# Side-chain edits at a nanobody interface with a YutG/PgpA domain

Target, a YutG/PgpA domain-containing protein from candidate division MSBL1: MGKCVRKACKESLKSCGFNPGRSLAKRLEEREISYDEILDTAEEAFVKNPSFEEGDVRKKLEEELEDAFKDANLASLILSGLRLEEDGKYGLIPNLPNEVFKSDPVHLLADEIIGMRIANYINGSKGIFEFERIDRNKPGILGKLGPFLDDVIGGLIGGICSRAYERRNQNENS

Starting binder, a 113-residue nanobody (VHH): QVQLQESGGGLVQPGGSLRLSCAASGTTIILRTMGWYRQAPGKERELVASILSPELIGYAESVEGRFTISRDNVKNTLYLQMNSLKPEDTAMYYCRDKATDSWGQGTQVTVSS

This is the structural model for those sequences.
């Protein structure tokens, strides 16, 4: 992170090592959540459909993920989950000690709310349905993430999977 | 210890309606993700509908527009209103509490062909 922002960078944050405008994909990668792992997980979770040739599923999912990553609202929701995961791990969430957070307590509902809102934002009720279907088995990277991150990334995956599925037969420009 | 008890199943003709209930005890279901699942003979159990709040509901494509999931917080009961029933809806229906991964015993819905 270069020099301290308070001391060195009155004129430019870039001279202190900040890179304003980093992509959502880069922000996630910095926390060990790669773009390809998201796609691998989404492809594993995707409901098989004879309308899709095998290579077409991943291509459609990548198109949906790229579209989702351009949206500042989605970026805000996803980054809130990243931040909450880090704070929860260190006991910084008020009234939630880190030992309780690590046990994934049944009374913590904020992660599900954020995840469902992400899924709903992307594709409404169909996004929520797909998120909940996927969350039961937690394929791929979802089984490796903490409480906030598995719901945030799961909501993203449920959203894009449901959109890719819905658009399987909506190609009017071909 | 969470206990879920489904009721309201039965035999109905195509086009008919049923309302399933899931009474919960040992926990409140307010602001919890609850779901209805179904299992037809020889098939895997599948999600039908899920609810966290009235604004956060998901339905399977096969039931959207025909089924309505809801929750009565006073009675601590989850509902599934099933309209325009089809033979394909014949299954054992289960209620699930996501937080504890608890299931009820199920209630049979049979739609005569």
């Amino acid at each position: 992170m270069g020099k301290c922002v308070r001391k060195a960078c009155k004129e430019s944050l870039k001279s202190c090592g900040f890179n304003p405008g980093r992509s959502l994909a880069k922000r996630l990668e910095e926390r060990e959540i790669s773009y390809d792992e998201i796609l691998d997980t989404a492809e594993e979770a995707f409901v098989k459909n004879p309308s899709f040739e095998e290579g077409d599923v991943r291509k459609k999912l990548e198109e949906e993920l790229e579209d989702a990553f351009k949206d500042a609202n989605l970026a805000s929701l996803i980054l809130s989950g990243l931040r909450l995961e880090e704070d929860g791990k260190y006991g910084l969430i008020p009234n939630l000690p880190n030992e309780v957070f690590k046990s994934d307590p049944v009374h913590l509902l904020a992660d599900e709310i954020i995840g469902m809102r992400i899924a709903n934002y992307i594709n409404g009720s169909k996004g929520i349905f797909e998120f909940e279907r996927i969350d039961r088995n937690k394929p791929g990277i979802l089984g490796k993430l903490g409480p906030f991150l598995d719901d945030v990334i799961g909501g993203l995956i449920g959203g894009i999977c449901s959109r890719a599925y819905e658009r399987r037969n909506q190609n009017e420009n071909s | 210890q969470v206990q879920l008890q489904e009721s309201g199943g039965g035999l109905v003709q195509p086009g008919g309606s049923l309302r399933l209930s899931c009474a919960a005890s040992g926990t409140t279901i307010i602001l919890r993700t609850m779901g209805w699942y179904r299992q037809a003979p020889g098939k895997e159990r599948e999600l039908v509908a899920s609810i966290l709040s009235p604004e956060l509901i998901g339905y399977a494509e096969s039931v959207e527009g025909r089924f309505t999931i809801s929750r009565d917080n006073v009675k601590n009961t989850l509902y599934l209103q099933m309209n325009s029933l089809k033979p394909e809806d014949t299954a054992m229906y289960y209620c699930r509490d996501k937080a504890t991964d608890s299931w009820g015993q199920g209630t049979q819905v049979t739609v005569s062909s």

The site was largely helical and mixed nonpolar target residues (Ile113, Met116, Ile128, Phe129) with charged ones (Glu112, Arg117, Glu132, Asp135, Arg136). All structures were computed models, and all binding outcomes were predictions drawn from them. Residues are numbered sequentially along each chain, without an antibody numbering scheme. Each step edited, and was compared with, the parent sequence, meaning the best design up to that point.

## CDR2 and nearby CDR1 positions

Step 1 combined L31D and Y59M. Binder Leu31 had grazed target Leu109, and Tyr59 had made a backbone hydrogen bond to target Ser125. The calculation favored the pair, which was carried forward. Both contacts persisted, as suits a backbone bond that needs no particular side chain, and so they did not explain the gain.

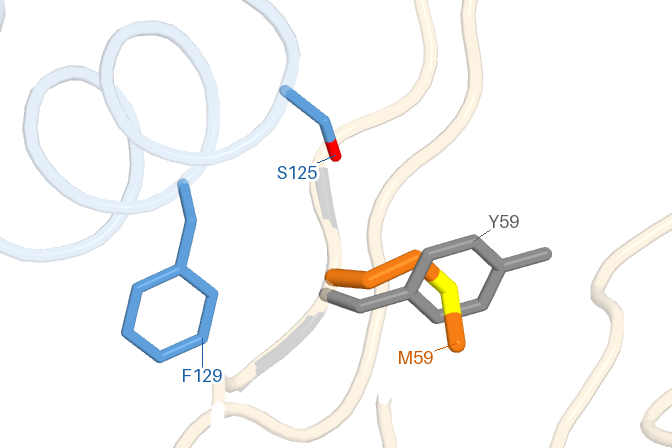
Y59M near Ser125 and Phe129, with the old side chain in gray, the new one in orange and target residues in blue. Only one of the repeated predictions is pictured each time, with dashes for its possible hydrogen bonds; only those that persist from model to model count as bonds in the text.

Step 2 made G58Y at a glycine lying lightly against target Ser125, Ile128 and Phe129. It was strongly disfavored, and no reliable binding arrangement emerged. There was probably no room for a ring so close to the target.

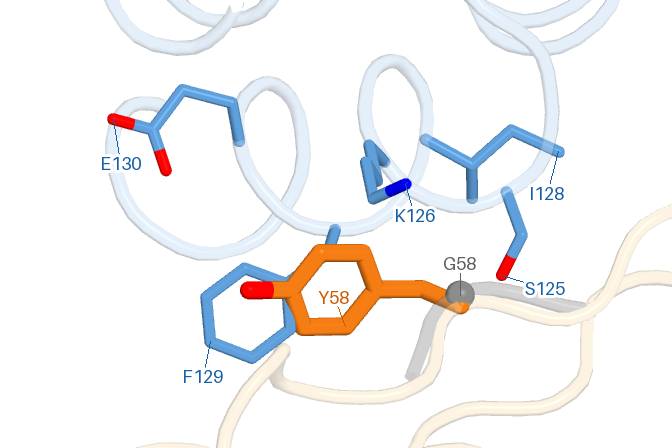
G58Y laid onto the parent's pose, near target residues including Ser125, Ile128 and Phe129.

Step 3 introduced L52M, I57M and M59V. Leu52 had rested on target Ile113 and Met116, while Ile57 and Met59 had bonded to Ser125 through the backbone. This set was favored and became the parent sequence. Met52 additionally reached Glu112, whereas Met57 and Val59 gave up those bonds for marginal contacts. Methionine's flexible reach may have helped at 52, although no edit was isolated.

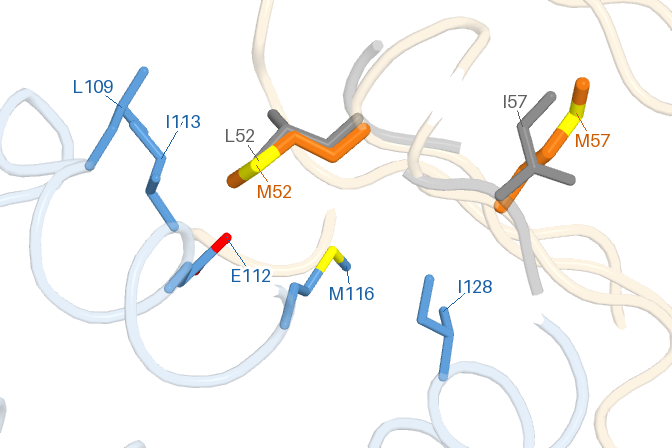
L52M and I57M near target residues including Glu112, Ile113, Met116 and Ile128.

Step 4 paired T33N with L56H. Thr33 had hydrogen-bonded to target Glu112 and touched Met116; Leu56 had lain against Met116, Arg117, Asn120 and Ile128. The calculation strongly disfavored the variant and could not place it with confidence. Either edit could have disrupted the packing around Met116 by adding a more polar group.

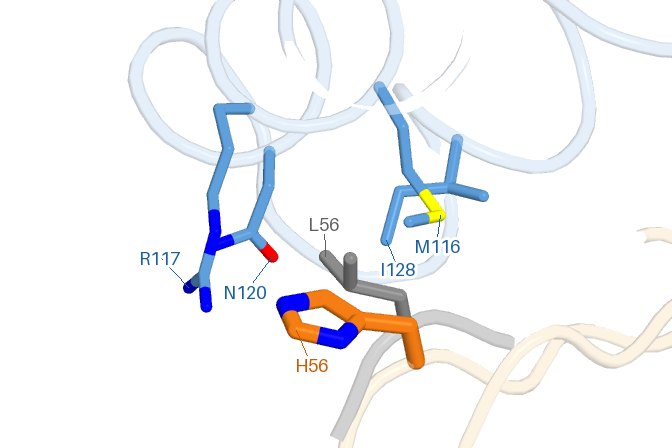
L56H beside target Met116, Arg117, Asn120 and Ile128.

## The CDR3 lysine and the CDR1 and CDR2 contacts

Step 5 comprised D31L, R32K and K98V. Asp31 and Arg32 had only brushed target Leu109 and Val106, respectively. Lys98 had leaned on Glu112 and Glu132 and formed salt bridges with Glu132 and Asp135. The combination was heavily disfavored, leaving the pose uncertain. Removing a positive charge from this acidic cluster was the likeliest cause, though it was not tested alone.

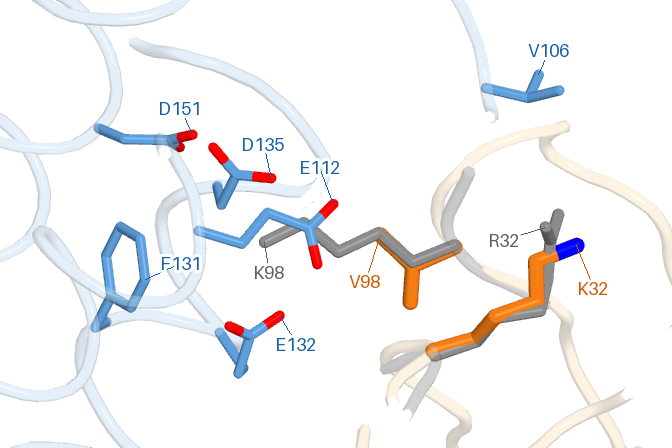
K98V and R32K laid onto the parent's pose, near target residues including Val106, Glu112, Glu132 and Asp135.

Step 6 joined D31I, at the light Leu109 contact, with G58F, facing target Ser125, Ile128 and Phe129. The result was strongly disfavored, with no dependable model of the complex. Since tyrosine alone had done the same at 58, crowding by the ring was a sufficient explanation.

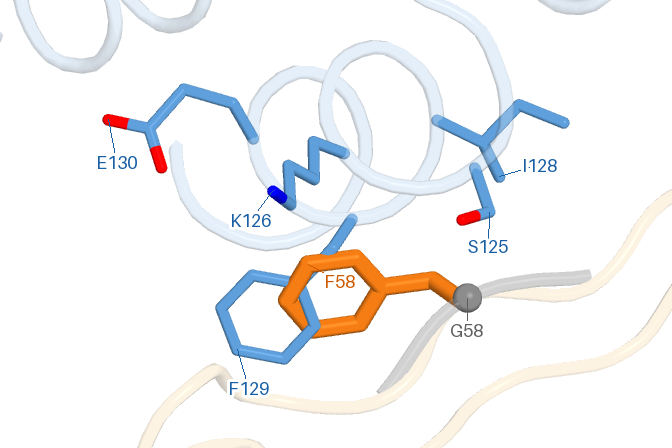
G58F laid onto the parent's pose, near target residues including Ser125, Ile128 and Phe129.

Step 7 applied L56N, V59M and K98Y. Leu56 had covered the patch around target Ile128, Val59 had skimmed Phe129, and Lys98 had paired with Glu132 and Asp135. The calculation disfavored this set by a wide margin and settled on no clear pose. Met59 had been tolerated earlier, so the lost leucine packing or lysine charge was more suspect.

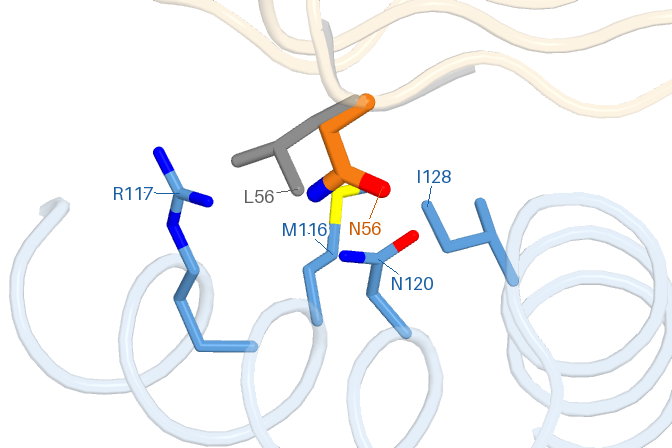
L56N laid onto the parent's pose, beside target Met116, Arg117, Asn120 and Ile128.

Step 8 tested R32K and M57I. Arg32 had made slight contact with target Val106, and Met57 with Ser125 and Ile128. The calculation was indifferent, and the parent sequence was kept. Lys32 had no stable partner, while Ile57 regained the backbone bond to Ser125. That bond apparently added little, and R32K now seemed an unlikely cause of the loss in step 5.

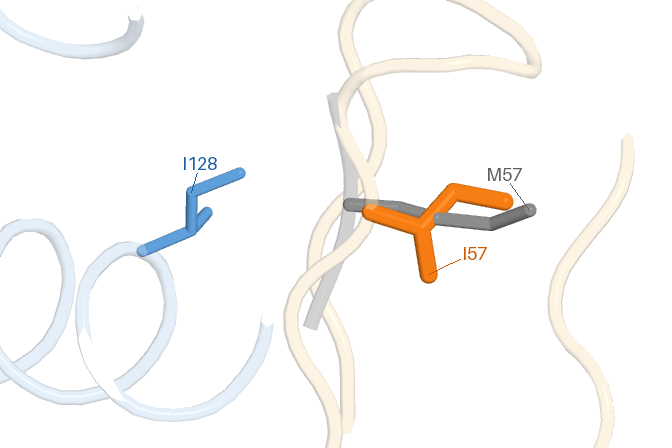
M57I beside target Ile128.

## Around target Glu132 and Met116

Step 9 made S50V, where the binder's serine had rested against target Glu132. This single edit was favored and carried forward. Val50 kept the same partner. A small nonpolar side chain plausibly fitted better against the aliphatic part of the glutamate, close to Ile128 and Phe129.

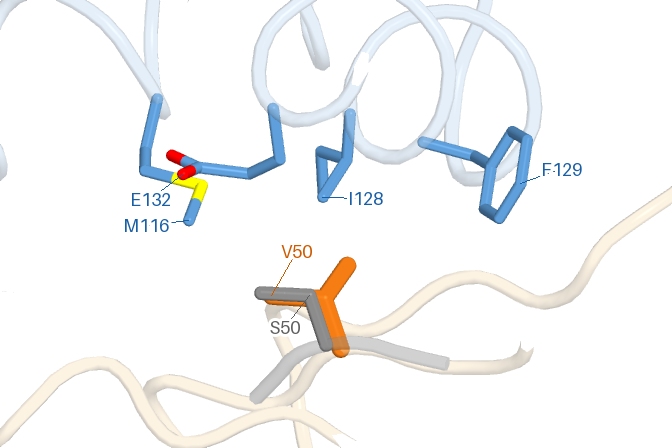
S50V among target Met116, Ile128, Phe129 and Glu132.

Step 10 combined V50I and L56V. Val50 had contacted target Glu132, and Leu56 by then lay against Arg117, Asn120 and Ile128. Though conservative, the pair was strongly disfavored. Ile50 also reached Ile128 and Phe129, Val56 kept leucine's partners, and binder Tyr37 gained a hydrogen bond to Glu132. However, binder Leu47 lost Arg133, Met52 lost Glu112, and Glu61 lost a hydrogen bond to Tyr165. Extra bulk at 50 or shorter reach at 56 may have shifted the binder.

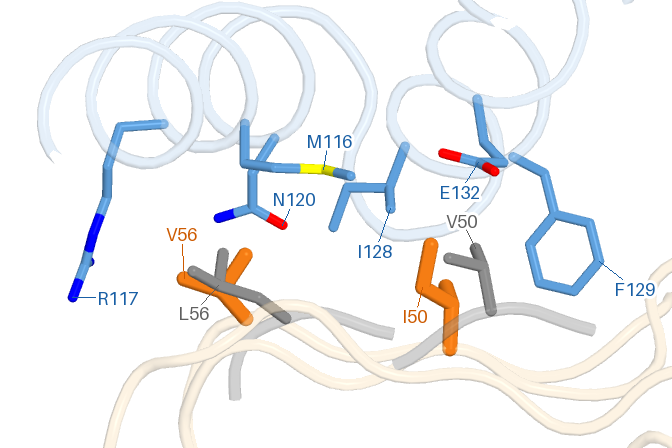
L56V and V50I near target residues including Arg117, Asn120, Ile128, Phe129 and Glu132.

Step 11 restored two starting residues through V50S and M52L. Val50 had touched target Glu132, and Met52 had spanned Glu112, Ile113 and Met116. The calculation disfavored the reversion. Ser50 still met Glu132, but Leu52 fell short of Glu112, and the bond from binder Glu61 to Tyr165 disappeared. Undoing step 9 could account for this, so methionine's own contribution remained uncertain.

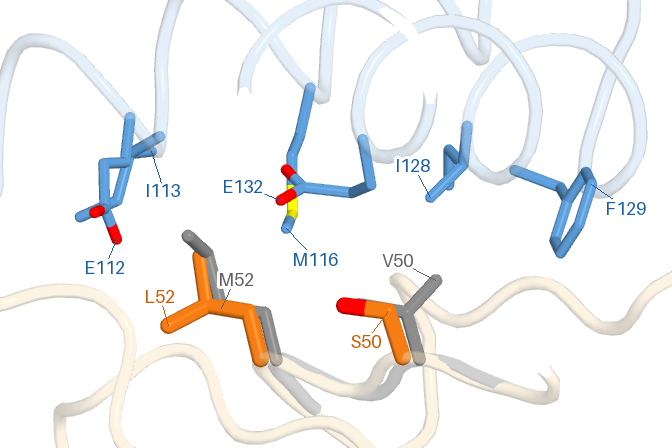
M52L and V50S near target residues including Glu112, Ile113, Met116 and Glu132.

## Around target Glu112 and its neighbors

Step 12 introduced D31E, T33W and R96I. Asp31 had grazed target Leu109, Thr33 had engaged Glu112 and Met116, and Arg96 had sat near the like-charged Arg136. The set was strongly disfavored. Glu31 had no lasting contact, and Ile96 only brushed Glu132 and Arg136. Trp33 spread over Glu112, Met116, Phe131, Glu132 and Asp135, hydrogen-bonding to Glu132 instead of Glu112. Binder Lys98 lost its salt bridge with Glu132 and approached target Lys138. The indole probably displaced the lysine, outweighing any relief of repulsion at 96.

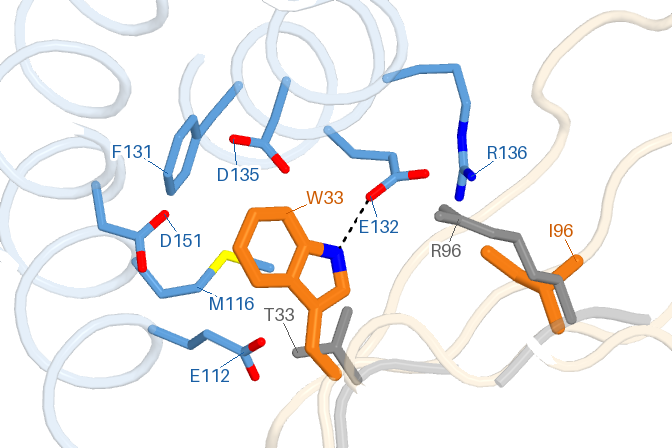
T33W and R96I near target residues including Glu112, Met116, Glu132, Asp135 and Arg136.

Step 13 paired M52S with T100D. Met52 had covered target Glu112, Ile113 and Met116, whereas Thr100 had no regular partner. The calculation disfavored the pair. Ser52 scarcely reached Met116, and Asp100 just met Val106. Lost nonpolar packing at 52 was the more likely reason.

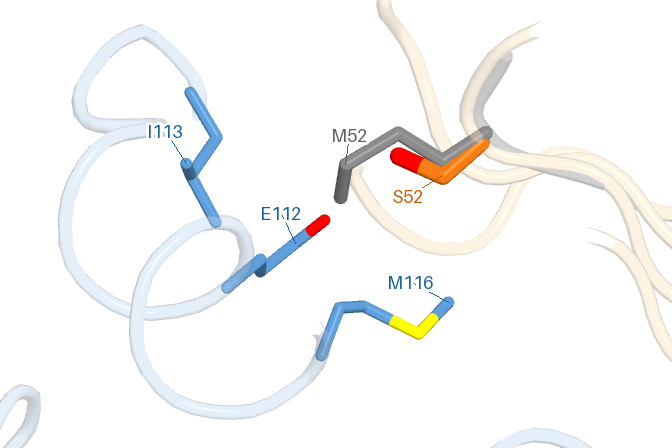
M52S beside target Glu112, Ile113 and Met116.

Step 14 made D31E alone, at the glancing contact with target Leu109. It was neither favored nor disfavored, and the parent sequence stood. Glu31 kept both the charge and the contact, suggesting that this edit had mattered little in step 12.

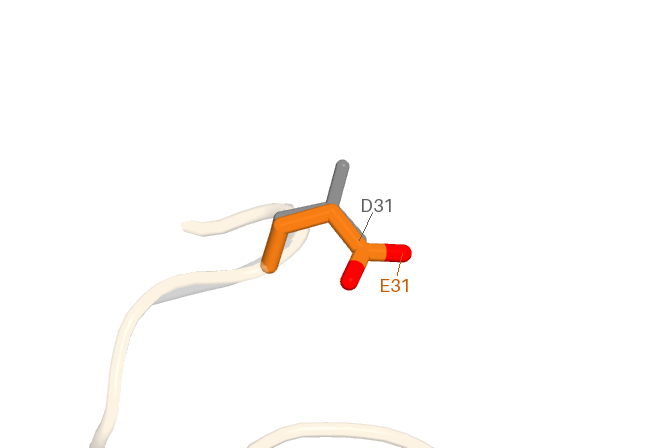
D31E, with no target residue close enough to be drawn.

Step 15 combined T33G and L56E. Thr33 had bonded to target Glu112 and touched Met116, while Leu56 had rested on Arg117, Asn120 and Ile128. The calculation strongly disfavored them. Gly33 made only a backbone bond to Glu112. Glu56 contacted Met116 and Ile128 and formed a salt bridge with Arg117, and binder Met52 moved from Glu112 and Ile113 to Phe131 and Glu132. The new ion pair seemingly could not offset a gap at 33 or a charge against nonpolar residues.

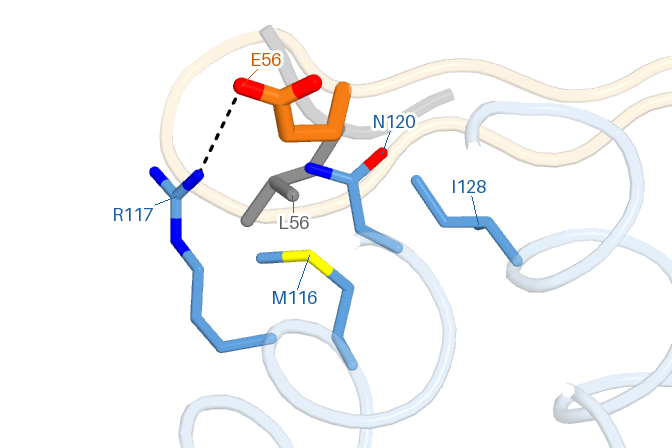
L56E beside target Met116, Arg117, Asn120 and Ile128.

## The resulting interface

The best design came from step 9 and carried L31D, S50V, L52M, I57M and Y59V. It was strongly favored over the start, with a confidently predicted interface.

Final sequence: QVQLQESGGGLVQPGGSLRLSCAASGTTIIDRTMGWYRQAPGKERELVAVIMSPELMGVAESVEGRFTISRDNVKNTLYLQMNSLKPEDTAMYYCRDKATDSWGQGTQVTVSS

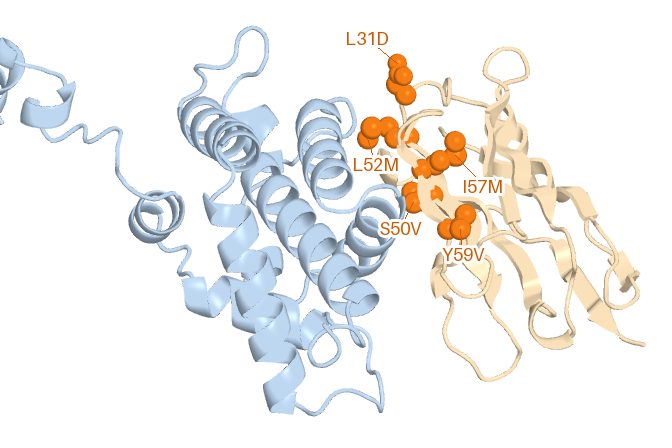
The final complex, with the target in pale blue, the binder in pale orange and side chains that differ from the start as orange spheres.

For this target, the predictions favored closely fitted nonpolar side chains in CDR2: valine at 50 against Glu132, methionine at 52 across Glu112, Ile113 and Met116, and leucine at 56 against Arg117, Asn120 and Ile128. They also favored keeping Thr33 bonded to Glu112 and Lys98 paired with Glu132 and Asp135. The evidence for 33, 52, 56 and 98 came only from combined edits.

Binder framework residues, never edited, completed the modeled interface. Leu47 and Ala60 met target Phe129, Trp103 met Arg136, Glu61 bonded to Tyr165, and Glu64 paired with Lys126. Binder positions 31, 32, 57 and 59 tolerated some variation.

The predictions argued most clearly against an aromatic ring in place of Gly58. They also discouraged truncating 52, making 56 shorter or polar, resizing 33 and neutralizing 98. Added contacts were not favored when they came with disruption of the existing fit.